# Designing a nanobody against an AraC effector-binding domain-containing protein

Target sequence: MEPEIKSKSVFTVVGMKYRGKNENNEVPQFWDKFVPRMNEIKHAVGPAYGVMDNYDEKSGEFDYVAGLEVDSTADIPKGMVSMDVPERTYAVFTCTLPTLFEAFQHAYKTWLPQSGYKRAEGPEFEFYDENFNPEDENSKMYIYIPVVKT

Starting nanobody, numbered sequentially along the chain: QVQLQESGGGLVQTGGSLRLSCKASGRTFSRYDMAWSRQAPGKQREFVASISSRYNRTYYSGSVKGRFTVSRDNAKETVYLQMNDLKPEDSAVYYCAAEDFPGLEGGDDGEIYWGRGTQVTVSS

Backbone model:
Amino acid sequence: MEPEIKSKSVFTVVGMKYRGKNENNEVPQFWDKFVPRMNEIKHAVGPAYGVMDNYDEKSGEFDYVAGLEVDSTADIPKGMVSMDVPERTYAVFTCTLPTLFEAFQHAYKTWLPQSGYKRAEGPEFEFYDENFNPEDENSKMYIYIPVVKT
Amino acid sequence: QVQLQESGGGLVQTGGSLRLSCKASGRTFSRYDMAWSRQAPGKQREFVASISSRYNRTYYSGSVKGRFTVSRDNAKETVYLQMNDLKPEDSAVYYCAAEDFPGLEGGDDGEIYWGRGTQVTVSS
């Protein structure tokens, strides 16, 4: 598996935020809370994202935002947040929902150490484009890992 | 440097359960990806399970998936392996391992630290 290296401009996600340690695999179940509320996001312009940020090394807590890209943060639904994802260069890996953790393991354990890049500061995220079908275990999705050339 | 000490091994019947612990000491535990491997007599050490330093991503070998669960507690500097539905072929010395998160400053790039192991024996 070889990633595509892509620059991606700043974008904004509106969605629901999980805060915790994912000790019981609760992040995948968080989408069950978000999916019924997706149509409340009035300014959605495209794809869905699972954005990971704000990792606290002492506690092990992090933010996970399940959301949609928006072109305006007006009219954020009750109980939702907005998040700006900064402009970065990313290593982009293709995977499926069943292989998601294997893709992250490959990216960090196999590819990154030999790539000539290191992990940049900033969020990493799952990307679900318009062709993604969560009921199809073979449906393609992507992970984006921020990188900077060493 | 990190030092790792496993515990919780022992004798158990086929179909039984054990919970292994691995206590870490030394440098900041939360920076390390943690893993379990095992070695049976006359065999090479093999991967069992891992859990990432961030976001608790887990990965399992095919032989244990669905039966074993890896978890971590950064406040206690401990990684766990819950082993259910044990089989005689699971008998081995189980080793805890730590690897620094790639791309972080201050880590030993690619170096893996191993514990001394704990024996698990599953009787028929």

Every structure and effect on binding described here is a computed prediction, not a measurement.

## Alanine in place of Arg57

The binder's Arg57, in CDR2, lies against target Phe101 and Phe104 and forms a salt bridge with Glu124. What does alanine do here?

Result: Predicted affinity is far lower, and no reliable pose emerges. Shortening the side chain probably costs both the packing and the charge pairing.

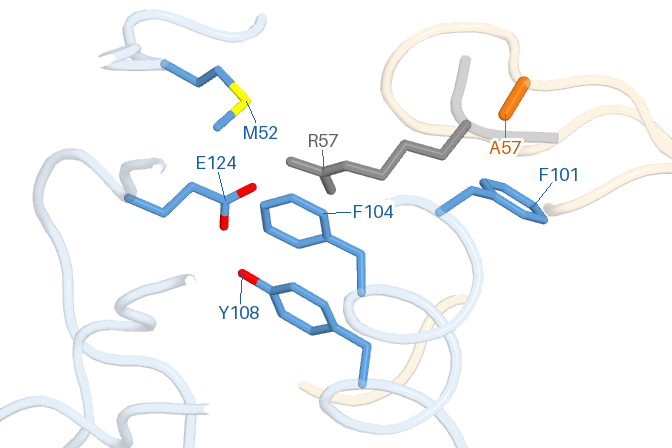
Alanine (orange) in place of Arg57 (gray), with target residues (blue) including Phe101, Phe104 and Glu124. Only one of the repeated predictions is pictured each time, with dashes for its possible hydrogen bonds; the description keeps to bonds found in a majority of the models.

## Aspartate in place of Tyr59

Binder Tyr59, in CDR2, rests on the target's helical Glu102 and Gln105. How does aspartate compare?

Result: The candidate comes out far behind in the prediction, with its placement uncertain. Aspartate offers little packing surface and may repel target Glu102.

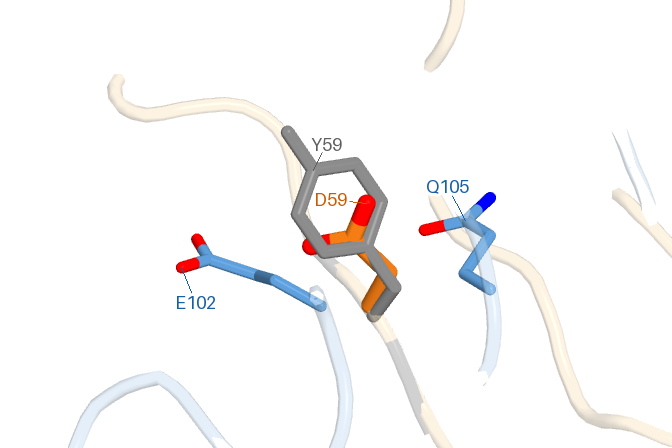
Aspartate in place of Tyr59, overlaid on the incumbent's pose beside target Glu102 and Gln105.

## Tryptophan in place of Arg57

What if tryptophan replaces binder Arg57 against target Phe101, Phe104 and Glu124?

Result: Predicted affinity is much lower, without a dependable pose. Like alanine, tryptophan cannot form the salt bridge, suggesting that the charge matters.

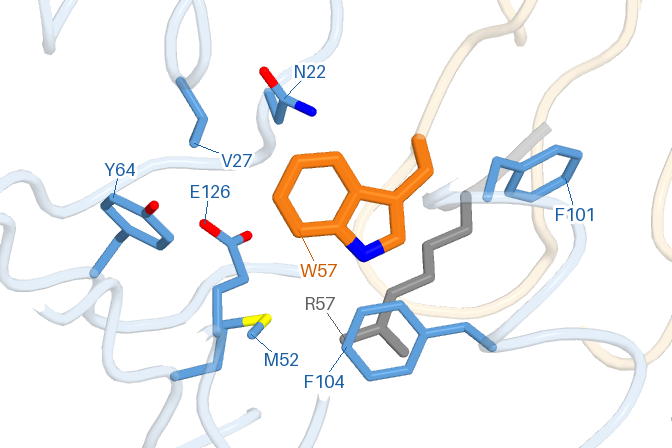
Tryptophan in place of Arg57, near target Met52, Phe101 and Phe104.

## Isoleucine in place of Ser53

Binder Ser53, in CDR2, makes a backbone hydrogen bond to target Tyr55. How does isoleucine fare?

Result: It falls far behind in the prediction and cannot be placed reliably. Its branched bulk may disturb the loop.

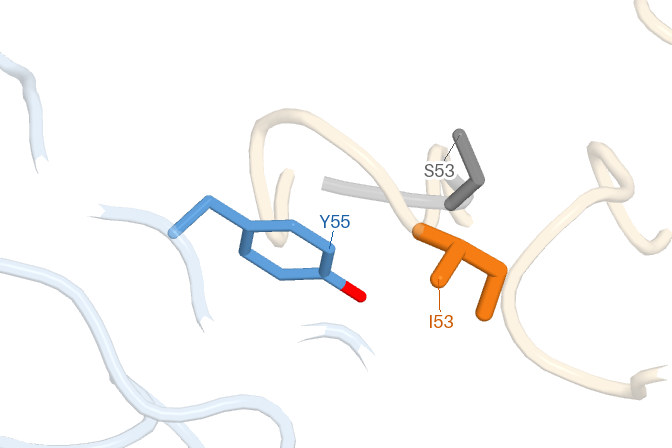
Isoleucine in place of Ser53, overlaid on the incumbent's pose beside target Tyr55.

## Aspartate in place of Ser53

What about aspartate at the same serine, whose backbone bonds to target Tyr55?

Result: Predicted affinity is lower, and the pose is uncertain. Both replacements are larger than serine, so space may be limited.

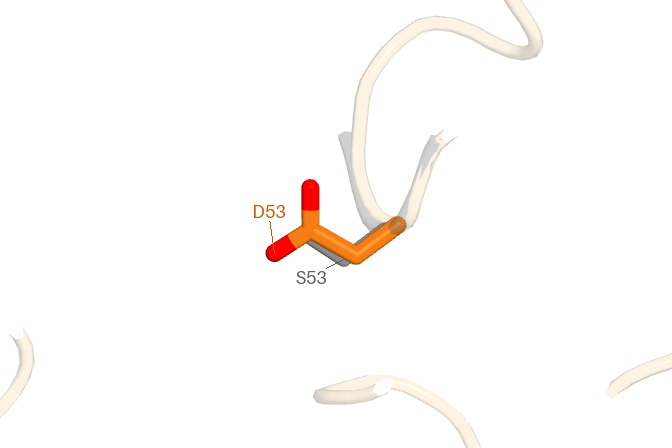
Aspartate in place of Ser53, with no target residue near enough to draw.

## Phenylalanine in place of Tyr55

The binder's own Tyr55, in CDR2, nestles among target Met52, Tyr55, Phe62 and Glu124. What happens with phenylalanine, the same ring without the hydroxyl?

Result: This candidate comes out behind in the prediction, with no trustworthy pose. The hydroxyl may suit the polar surroundings of target Glu124.

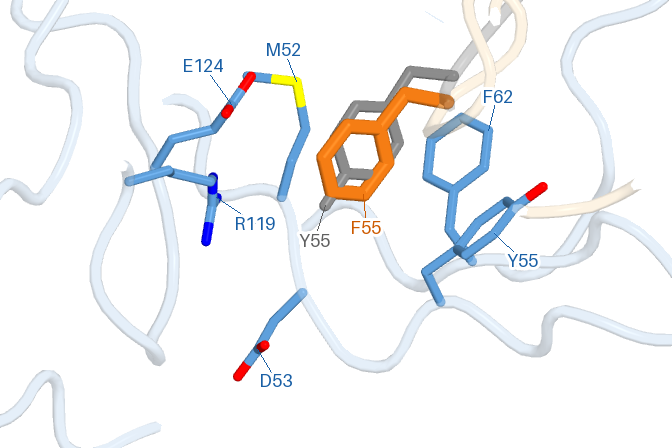
Phenylalanine in place of Tyr55, among target Met52, Tyr55, Phe62 and Glu124.

## Isoleucine in place of Tyr55

How does isoleucine compare with the binder tyrosine that touches target Met52, Tyr55, Phe62 and Glu124?

Result: Predicted affinity is far lower, and the arrangement is unclear. A short, branched chain probably cannot reproduce the ring's packing.

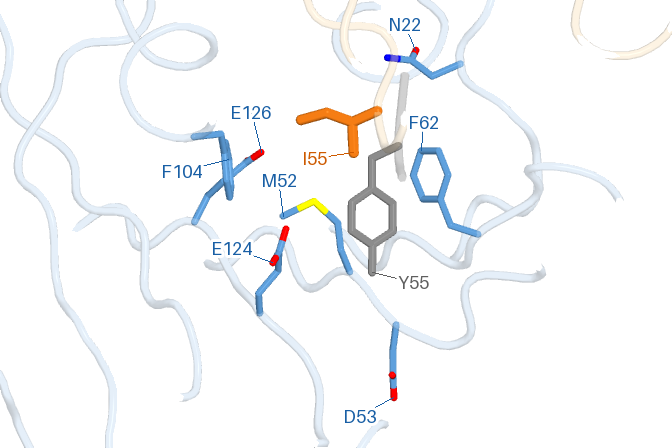
Isoleucine in place of Tyr55, near target Met52, Phe62 and Glu124.

## Glutamine in place of Tyr55

What if polar glutamine replaces that tyrosine among target Met52, Tyr55, Phe62 and Glu124?

Result: The prediction puts it far behind, without a settled pose. Polarity alone seems insufficient here.

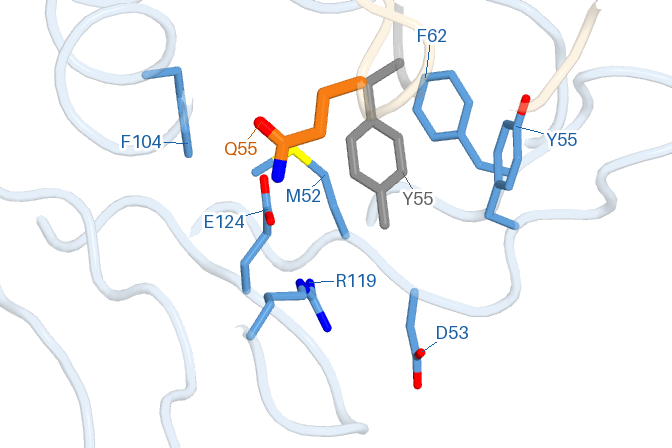
Glutamine in place of Tyr55, overlaid on the incumbent's pose near target Met52, Phe62 and Glu124.

## Arginine in place of Leu104

Binder Leu104, in CDR3, has no consistent contact with the target. What does arginine do?

Result: Predicted affinity is essentially unchanged, and the starting design remains the incumbent. Arginine finds no lasting partner either, which likely explains the tie.

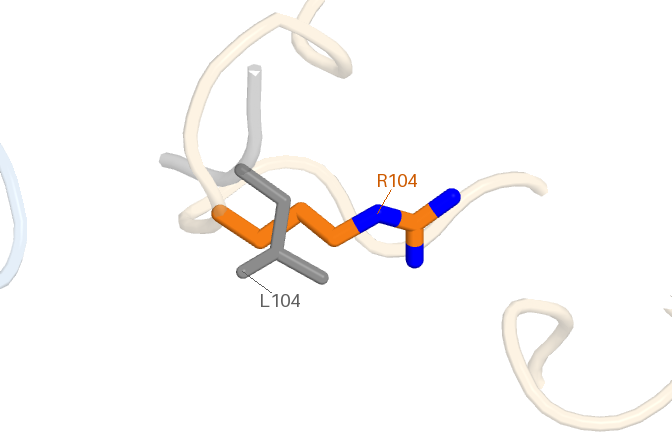
Arginine in place of Leu104, with no target residue near enough to draw.

## Leucine in place of Phe101

Binder Phe101, in CDR3, leans on the target's helical Tyr108. How does leucine fare?

Result: Predicted affinity is higher, and this candidate becomes the incumbent. Leucine lies against target Lys109. Binder Ser50 gains a hydrogen bond to target Gln105, while binder Ala75 and Gly103 bond backbone to backbone with target Lys58 and Arg119, respectively. Binder Ser30 loses its bond to the backbone of target Glu57, and the two Tyr55 residues separate. The smaller side chain may let the nanobody settle differently.

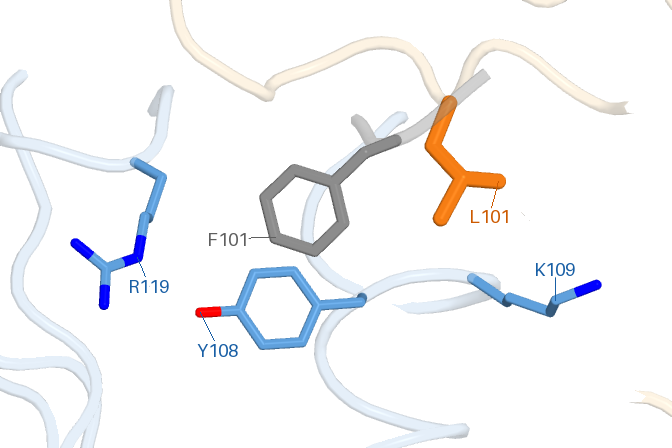
Leucine in place of Phe101, near target Tyr108, Lys109 and Arg119.

## Lysine in place of Arg54

Binder Arg54, in CDR2, touches target Tyr55 and the likewise positive Arg119. What happens with lysine?

Result: It comes out far behind in the prediction, with no reliable pose. Since the charge is retained, arginine's reach or flat tip may be what counts.

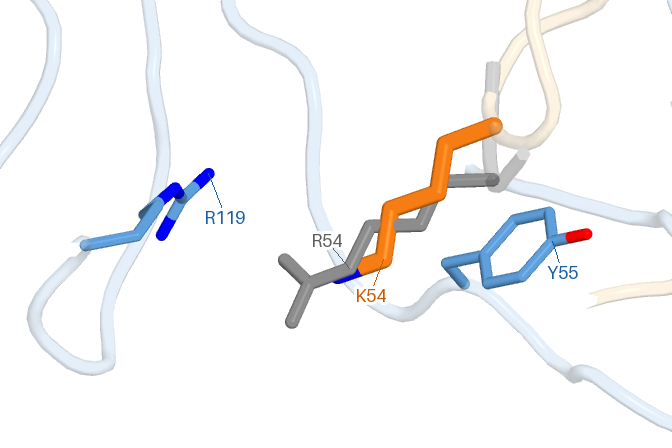
Lysine in place of Arg54, beside target Tyr55 and Arg119.

## Tryptophan in place of Tyr55

Binder Tyr55 now contacts target Met52, Phe62 and Glu124. How does tryptophan compare?

Result: Predicted affinity is far lower. Tryptophan adds contacts with target Asp53 and Tyr55 and a hydrogen bond to Glu124. However, binder Ser50 and Tyr59 lose their contacts with target Gln105, and binder Gly103 its bond to target Arg119. The larger ring may gain locally while displacing the wider interface.

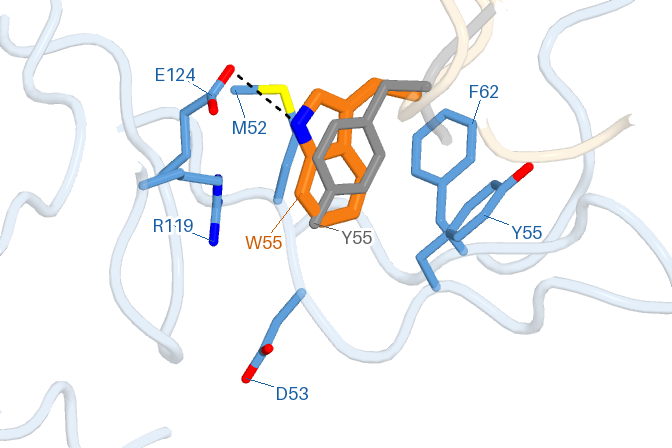
Tryptophan in place of Tyr55, among target Met52, Asp53, Phe62 and Glu124.

## Leucine in place of Tyr59

What if leucine replaces binder Tyr59 against target Glu102 and Gln105?

Result: The candidate comes out ahead in the prediction and becomes the incumbent, carrying Leu101 along. Leu59 keeps both contacts and also reaches target Phe101. The two Tyr55 residues meet again, although binder Ser50 loses its bond to target Gln105. A compact, nonpolar side chain apparently suits this helix better than tyrosine or aspartate.

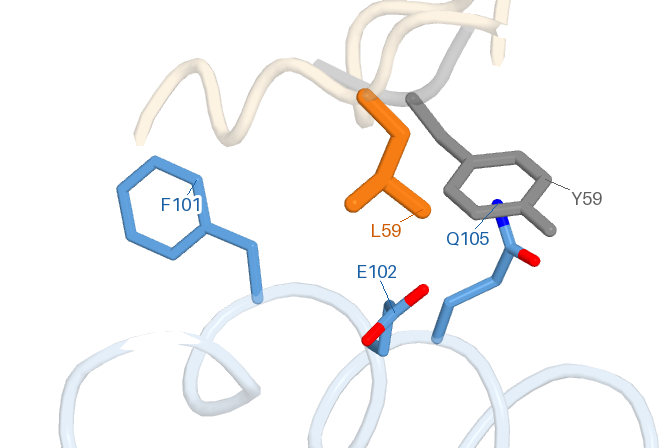
Leucine in place of Tyr59, beside target Phe101, Glu102 and Gln105.

## Histidine in place of Ser30

Binder Ser30, in CDR1, touches and hydrogen-bonds to target Glu57. What does histidine do?

Result: The prediction is about level, so the incumbent stays. Histidine makes the same contacts, probably filling the same role.

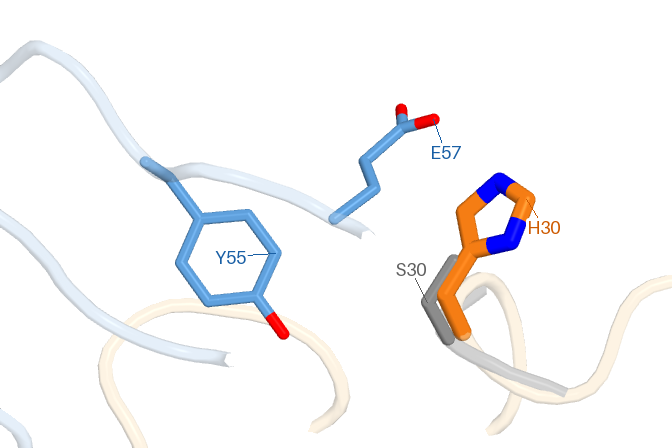
Histidine in place of Ser30, near target Tyr55 and Glu57.

## Phenylalanine in place of Leu101

Binder Leu101 rests on target Lys109. What happens if phenylalanine returns, now alongside binder Leu59?

Result: Predicted affinity is lower. Phenylalanine still touches Lys109, but binder Asn56, Pro102 and Gly103 lose their respective contacts with target Gly60, Pro113 and Arg119. This suggests that leucine helps by letting other residues engage.

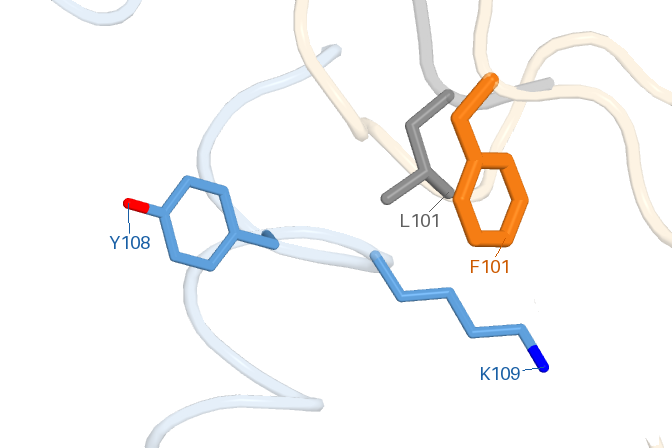
Phenylalanine in place of Leu101, beside target Tyr108 and Lys109.

## Leucine in place of Thr58

Binder Thr58, in CDR2, only grazes target Phe101. How does leucine fare?

Result: It comes out behind in the prediction. Leucine's contact is just as marginal, so the contacts do not explain the drop.

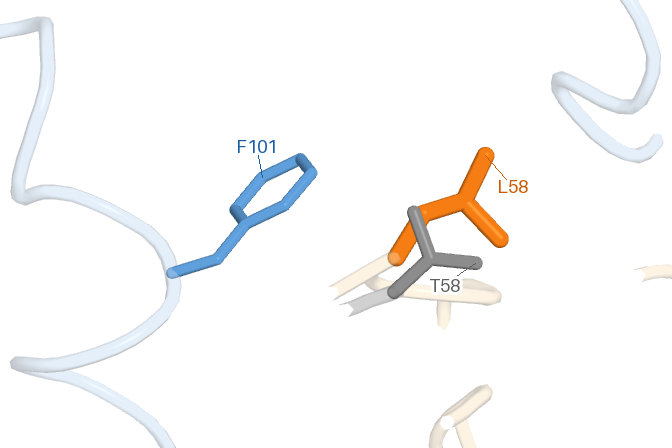
Leucine in place of Thr58, near target Phe101.

## Glutamate in place of Asn56

Binder Asn56, in CDR2, hydrogen-bonds to the target backbone at Lys21 and Gly60. What does glutamate do here?

Result: Predicted affinity is much lower, and the pose is unresolved. Glutamate is longer and lacks asparagine's hydrogen-bond donor, which probably breaks these links.

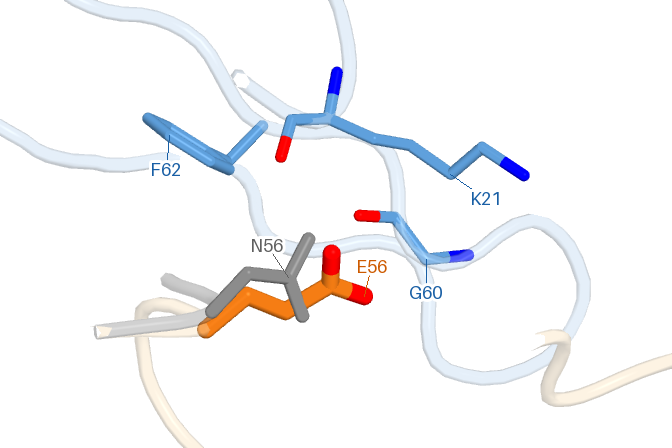
Glutamate in place of Asn56, overlaid on the incumbent's pose near target Lys21, Gly60 and Phe62.

## The final design

The best design carries two mutations, leucine in place of Tyr59 and leucine in place of Phe101. Its predicted affinity is far higher than the starting design's, and its interface is modelled with moderate confidence.

Final sequence: QVQLQESGGGLVQTGGSLRLSCKASGRTFSRYDMAWSRQAPGKQREFVASISSRYNRTLYSGSVKGRFTVSRDNAKETVYLQMNDLKPEDSAVYYCAAEDLPGLEGGDDGEIYWGRGTQVTVSS

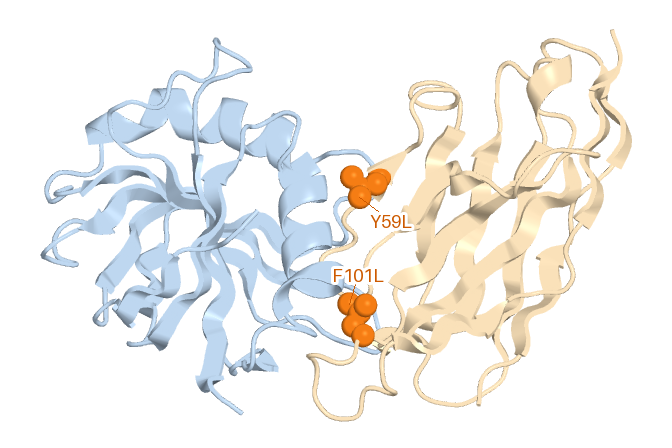
The final complex, with the target pale blue, the binder pale orange and the mutated side chains as orange spheres.

## What does this target want from a binder?

The predictions favor an interface built on CDR2: small Ser53, Arg54 against target Tyr55, and Asn56 bonding to the target backbone. Binder position 55 prefers tyrosine, apparently for both its ring and its hydroxyl, while Arg57 combines packing against two target phenylalanines with a salt bridge to target Glu124.

They also favor leucine over the original aromatic residues at binder positions 59 and 101, both facing helical parts of the target. In the final CDR3, Glu99 pairs with target Lys109, and binder residues 102 to 104 engage target Tyr108, Pro113 and Arg119. Binder position 30 accepts serine or histidine; position 104 tolerates arginine, but that comparison precedes its contacts with the target.

The predictions argue against acidic residues at binder positions 53, 56 and 59, extra bulk at 53 or 55, lysine at 54, leucine at 58, and giving up the arginine at 57.